# Shaping a nanobody interface against a ribonuclease 3 domain

The target is the double-stranded RNA-binding (DRBM) domain of ribonuclease 3 from Leuconostoc mesenteroides subsp. mesenteroides: DFKSRLQERLQTKGSVDIDYQTEKEEQLSDNTQLFEASVSANDKELARGTGKSIKDAEKAAARAALKILED

The starting binder is a 120-residue nanobody: ELQLVESGGGLVQAGGSLTVSCAASGDVDRILVMGWSRQAPGKERELVAEIKVFDFINYADTVKGRFTISRDNAKNTLYLQMNSLKPEDTAMYYCAARTRYSPGWEFSHWGQGTQVTVSG

The target site spans helices, strands and loops. It combines nonpolar residues, including Leu10, Leu46, Ile68 and Leu69, with charged ones such as Lys13, Glu45 and Asp71. Numbering is sequential along each chain and follows no antibody scheme.

All structures and outcomes here are computed rather than measured, and real binding may differ. Each candidate is built on and compared with the template, the best design so far. Substitutions are always in the binder, in its three binding loops, CDR1 to CDR3.

## Charged and aromatic residues across the loops

Once aspartate 29 to arginine is introduced in CDR1, binding is expected to decrease. The substitution reverses a charge, but neither this candidate nor the starting design can be placed reliably on the target, so contacts offer no explanation.

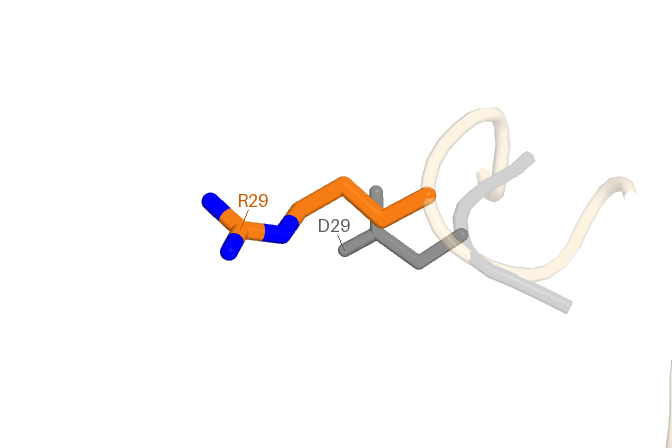
Aspartate 29 to arginine, with the old side chain gray and the new one orange; target residues, blue in other close-ups, are too distant to appear. Dashes in these pictures mark polar contacts in a single prediction; the description keeps to bonds found in a majority of the models.

For phenylalanine 56 to arginine in CDR2, the predicted verdict is impairment. The binding geometry remains uncertain, although the result suggests that a flexible cation is a poor replacement for this ring.

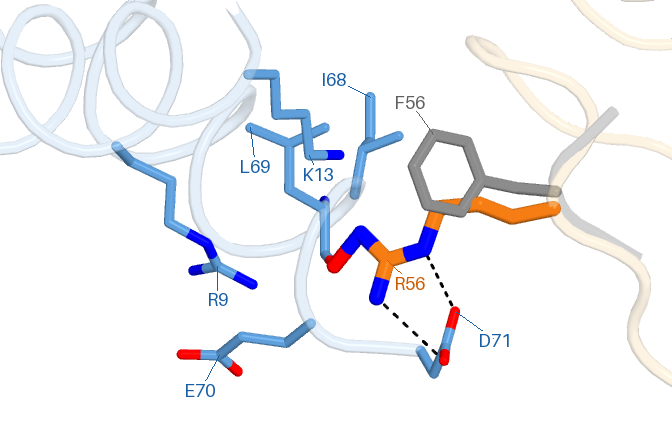
Phenylalanine 56 to arginine near target Arg9, Lys13 and Leu69, with the old binder laid onto the new pose.

Arginine 30 to serine in CDR1, paired with tryptophan 105 to tyrosine in CDR3, is computed to be favorable. The binder now takes a well-defined position, with Tyr105 against target Lys67 and Ile68, while Ser30 makes no consistent contact. The smaller ring may fit this helix better, or losing the arginine may help; the two effects cannot be separated. This candidate becomes the template.

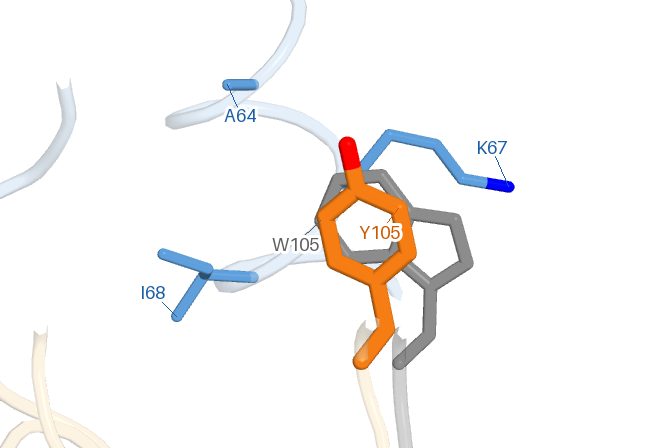
Tryptophan 105 to tyrosine beside target Ala64, Lys67 and Ile68.

Arginine 100 to valine in CDR3 makes little difference to predicted binding, and the template stays. Arg100 forms a salt bridge with target Glu45 but lies near the like charge of target Arg48. Valine still touches Glu45, so the lost attraction and the relieved repulsion may roughly cancel.

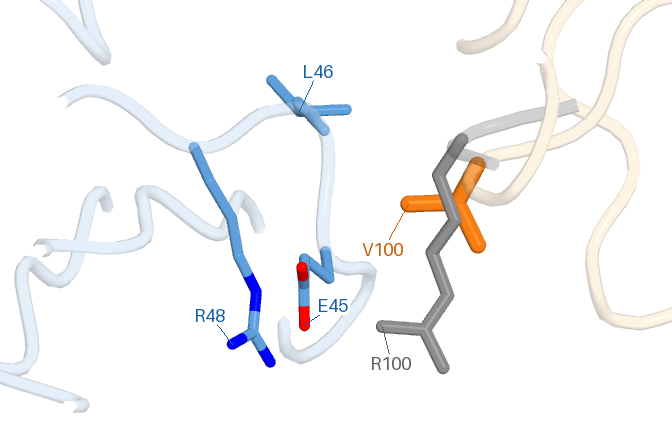
Arginine 100 to valine beside target Glu45, Leu46 and Arg48.

## CDR2 and the target helices

With lysine 52 changed to tyrosine in CDR2, binding is expected to fall sharply. Lys52 rests on target Leu69 and hydrogen bonds to the backbone of Ile68, Leu69 and Glu70, where a helix ends. Exposed carbonyls at such an end suit a positive amine, which may explain why the tyrosine candidate has no dependable placement.

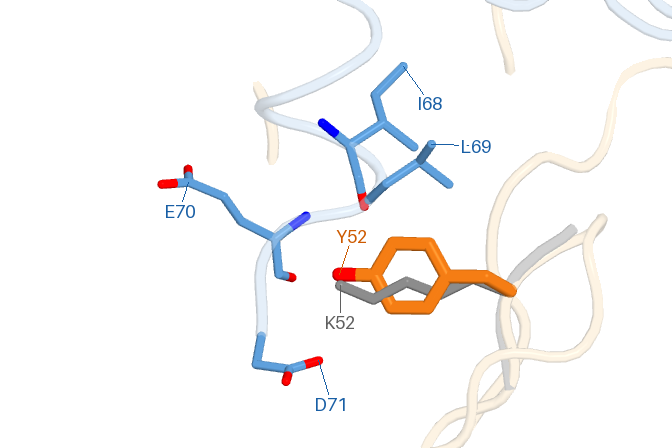
Lysine 52 to tyrosine, overlaid on the earlier pose near target Ile68 through Asp71.

If isoleucine 31 to glutamine in CDR1 joins phenylalanine 54 to tryptophan in CDR2, the modelled verdict is severe impairment. In the template, the Ile31 backbone hydrogen bonds to target Lys44, and Phe54 nestles among target Leu10, Lys13, Ala41 and Asn42. The candidate's orientation is unresolved. A larger ring may fit poorly, but either substitution could contribute.

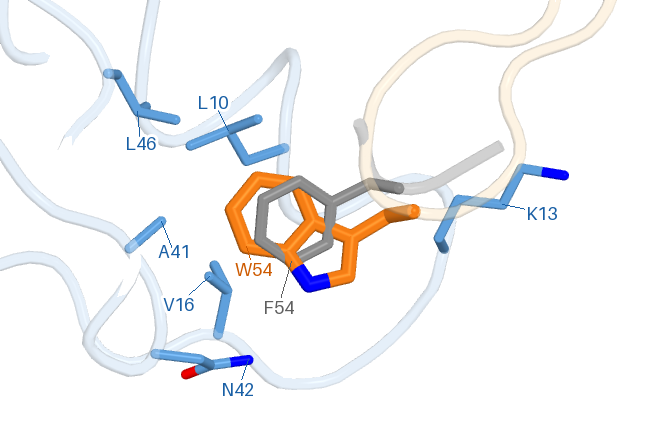
Phenylalanine 54 to tryptophan among target Leu10, Lys13, Ala41 and Asn42.

Phenylalanine 56 to lysine is predicted to be strongly unfavorable. Phe56 lies against target Arg9, Leu10 and Lys13, whereas the candidate has no clear binding mode. A ring can cover the hydrocarbon stems of those basic residues, while lysine plausibly repels their charged tips.

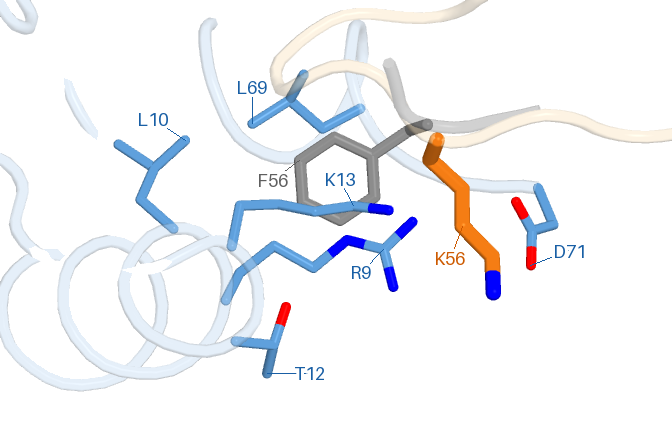
Phenylalanine 56 to lysine, overlaid on the earlier pose near target Arg9, Leu10 and Lys13.

Phenylalanine 56 to tyrosine with arginine 100 to serine greatly impairs computed binding. The pair alters the ring facing target Arg9, Leu10 and Lys13 and removes the charge that pairs with target Glu45. No reliable complex emerges to show which matters more, although the tolerance of valine at position 100 casts suspicion on the tyrosine.

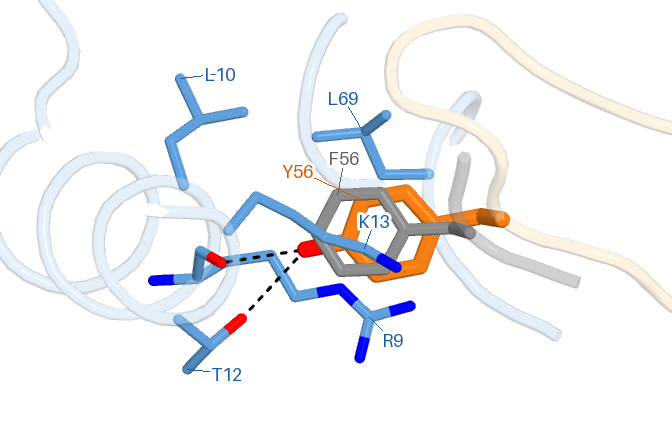
Phenylalanine 56 to tyrosine beside target Arg9, Leu10, Thr12 and Lys13.

Once valine 53 to isoleucine is made in CDR2, binding is expected to decrease. Valine touches target Lys44, and the longer isoleucine reaches Leu46 as well. The contacts do not explain the decline, a reminder that touching more of the target need not mean fitting it better.

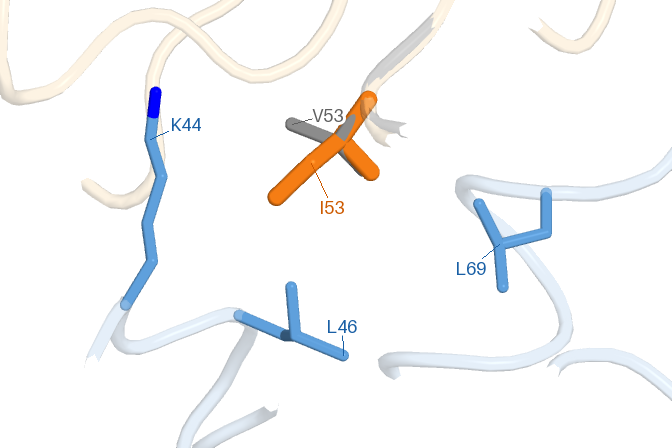
Valine 53 to isoleucine near target Lys44, Leu46 and Leu69.

## Around target Ile68 and Leu10

For arginine 98 to methionine in CDR3, the predicted verdict is improvement. Both side chains lean on target Ile68, but uncharged, flexible methionine is plausibly the better partner for that nonpolar surface. Elsewhere, binder Phe54 gains contact with target Val16, and binder Tyr105 with target Ala64, suggesting a snugger overall fit. Met98 enters the template.

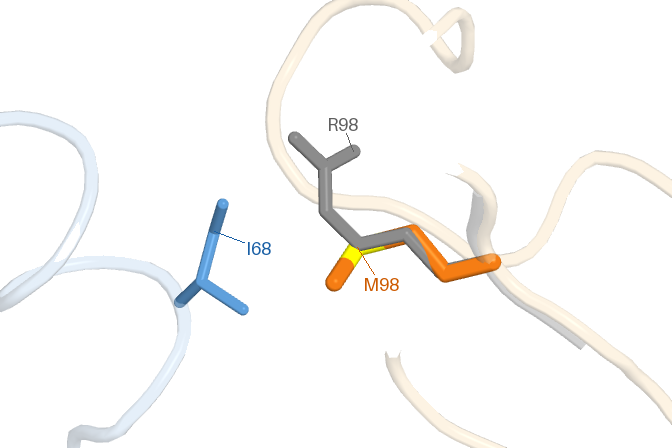
Arginine 98 to methionine beside target Ile68.

Phenylalanine 54 to glycine with phenylalanine 56 to aspartate is computed to be highly unfavorable. Together the two rings cover target Arg9, Leu10, Lys13, Val16, Ala41 and Asn42, and without them the binder has no settled position. An acid offered to the basic residues apparently cannot make up for so much lost packing.

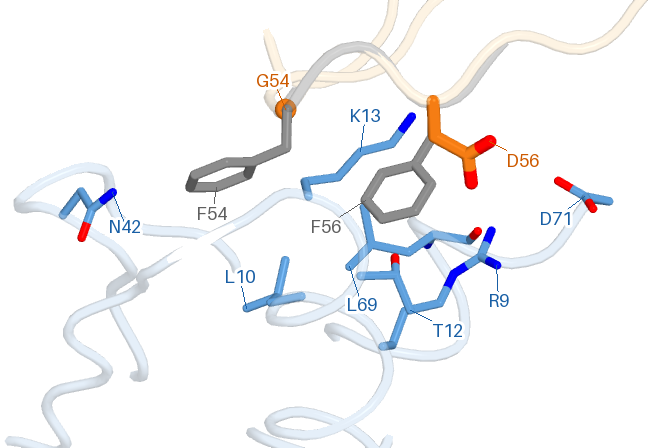
Phenylalanine 54 to glycine and phenylalanine 56 to aspartate, overlaid on the earlier pose near target Arg9, Leu10, Lys13 and Asn42.

Aspartate 29 to glutamine with lysine 52 to tyrosine severely weakens predicted binding. The template's Asp29 backbone hydrogen bonds to target Lys44, and its Lys52 to the backbone of target Ile68 and Glu70. The candidate cannot be positioned with confidence. Tyr52 alone has a similar effect on the earlier template, so it is the likelier cause.

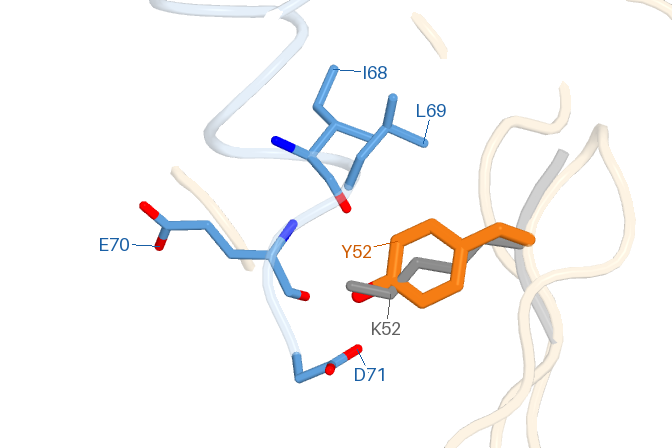
Lysine 52 to tyrosine, superimposed on the earlier pose beside target Ile68 through Asp71.

With phenylalanine 54 to tryptophan alone, binding is expected to drop steeply. Tryptophan keeps the contacts with target Leu10, Lys13, Val16, Ala41 and Asn42 and adds a hydrogen bond to the Leu10 backbone, while binder Val53 reaches target Leu46. These apparent gains do not account for the outcome; the bulkier ring may strain the fit.

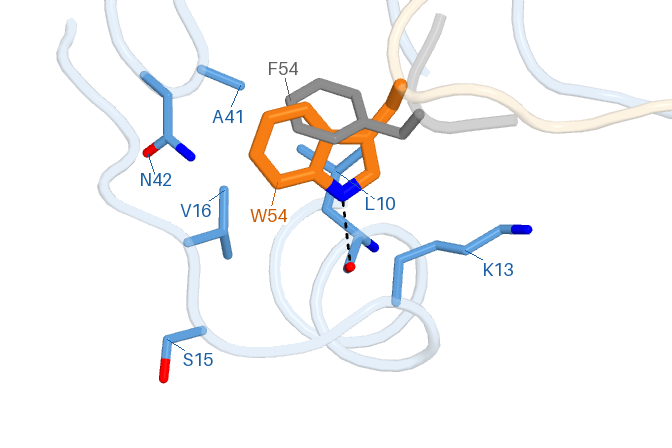
Phenylalanine 54 to tryptophan among target Leu10, Lys13, Val16, Ala41 and Asn42.

If phenylalanine 56 to tyrosine is introduced by itself, the modelled verdict is severe impairment. Tyrosine stays against target Arg9 and Lys13, reaches Leu69, and hydrogen bonds to Thr12 and the Arg9 backbone. However, it leaves target Leu10, and binder Phe54 loses target Val16. Satisfying the hydroxyl may pull both rings away from more valuable nonpolar packing.

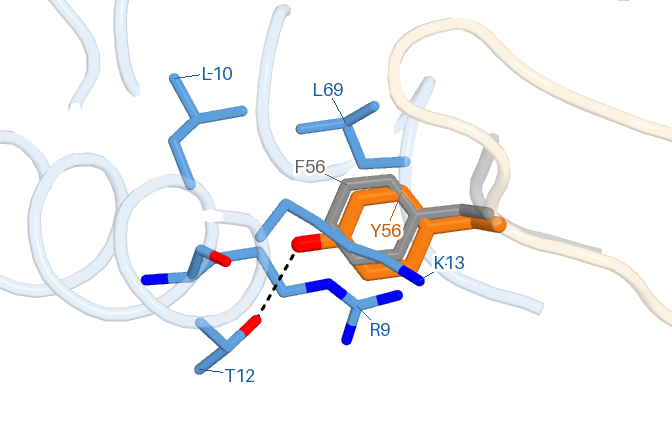
Phenylalanine 56 to tyrosine among target Arg9, Leu10, Thr12, Lys13 and Leu69.

## The target strands and their neighbors

Leucine 32 to serine in CDR1 is predicted to be strongly unfavorable. Leu32 bridges target Leu46 on a strand and Ile68 on a helix. Small, polar serine probably cannot span that hydrophobic surface, and the candidate's placement becomes uncertain.

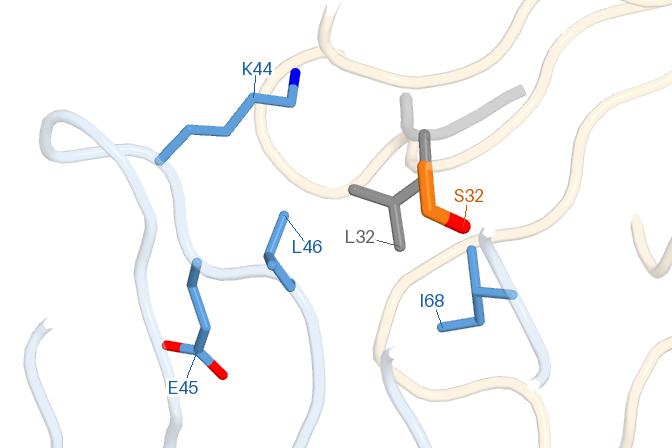
Leucine 32 to serine near target Glu45, Leu46 and Ile68.

Phenylalanine 54 to tyrosine with arginine 100 to lysine impairs computed binding. Tyr54 retains target Leu10, Lys13 and Ala41 and hydrogen bonds to the Ala41 backbone, but gives up Val16 and Asn42. Arg100 rests against target Glu45 in this template, whereas Lys100 only grazes it. Either loss of packing could be responsible.

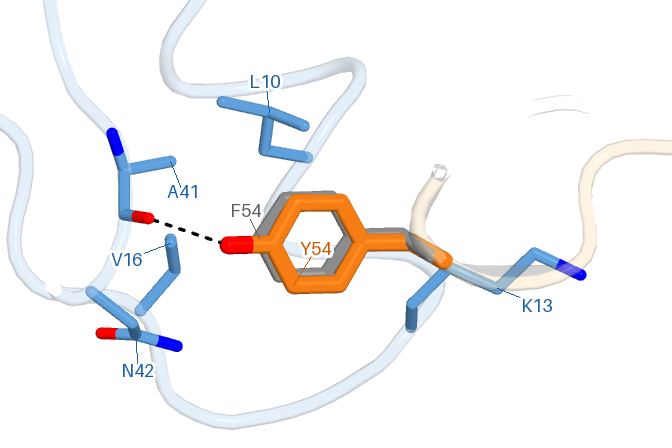
Phenylalanine 54 to tyrosine among target Leu10, Lys13, Val16, Ala41 and Asn42.

Once leucine 32 to tyrosine is introduced, binding is expected to increase. Tyrosine keeps target Leu46 and Ile68, extends over Glu45 and Ala47, and hydrogen bonds to Glu45. It seems to preserve the hydrophobic bridge while adding a polar link.

The surrounding contacts shift too. Binder Lys52 gains a salt bridge with target Asp71 but loses its bond to the Ile68 backbone, and binder Val53 picks up target Leu46 and Leu69. The backbones of binder Asp29 and Ile31 release target Lys44. This candidate becomes the template.

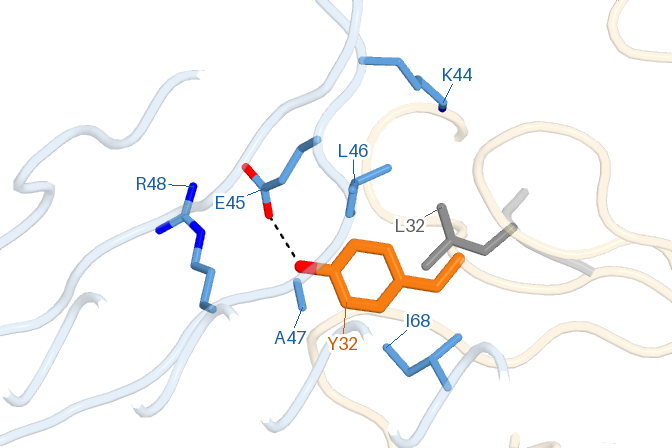
Leucine 32 to tyrosine beside target Glu45, Leu46, Ala47 and Ile68.

For phenylalanine 54 to tyrosine with arginine 100 to tryptophan, the predicted verdict is a large impairment. In the template, Phe54 fills the patch around target Leu10 and Val16, while Arg100 forms a salt bridge with target Glu45 and lies against Arg48. The candidate has no trustworthy pose. Tryptophan's bulk may compound a cost from the hydroxyl, but neither substitution is tested alone.

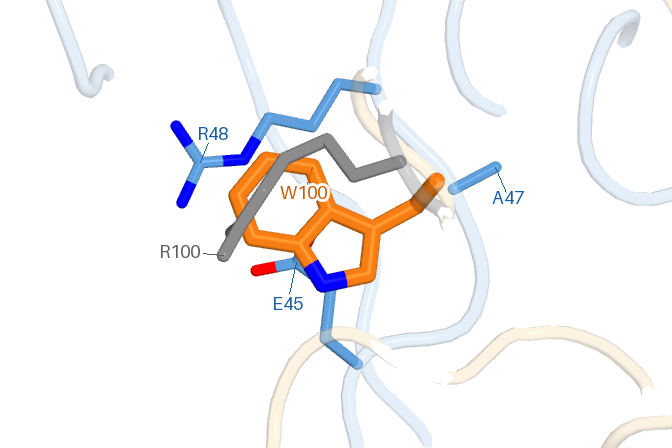
Arginine 100 to tryptophan, overlaid on the earlier pose near target Glu45, Ala47 and Arg48.

## The whole interface

The best design overall is: ELQLVESGGGLVQAGGSLTVSCAASGDVDSIYVMGWSRQAPGKERELVAEIKVFDFINYADTVKGRFTISRDNAKNTLYLQMNSLKPEDTAMYYCAAMTRYSPGYEFSHWGQGTQVTVSG

It carries Ser30, Tyr32, Met98 and Tyr105, has a confidently modelled interface, and is predicted to bind far better than the starting design.

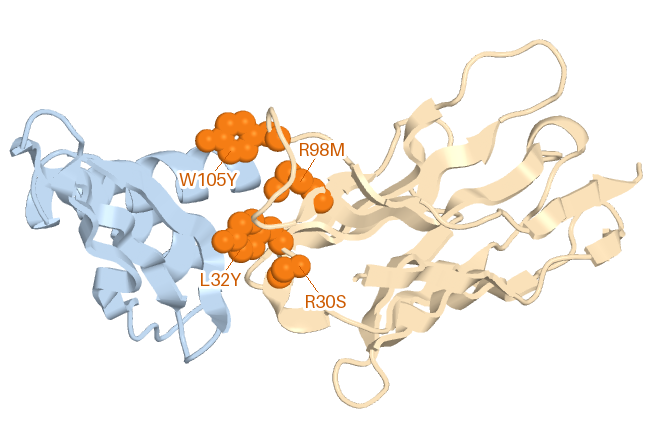
The final complex, with the target pale blue, the binder pale orange and the side chains that differ from the start as orange spheres.

The predictions favor phenylalanine at binder positions 54 and 56, covering target Leu10 and Lys13, and lysine at 52, meeting the target's helix end and Asp71. At 32 they favor tyrosine, which spans target Leu46 and Ile68 and bonds to Glu45. Nonpolar methionine at 98 also covers Ile68, as does tyrosine at 105, although the latter is only assessed together with serine at 30. Valine is preferred to isoleucine at 53, while position 100 accepts valine about as well as arginine in the template where they are compared.

The predictions argue against charge or a hydroxyl at 56, a larger ring at 54, tyrosine at 52 and a small polar residue at 32. On this target they favor well-fitted nonpolar packing first, and an extra hydrogen bond is not enough reason to disturb it.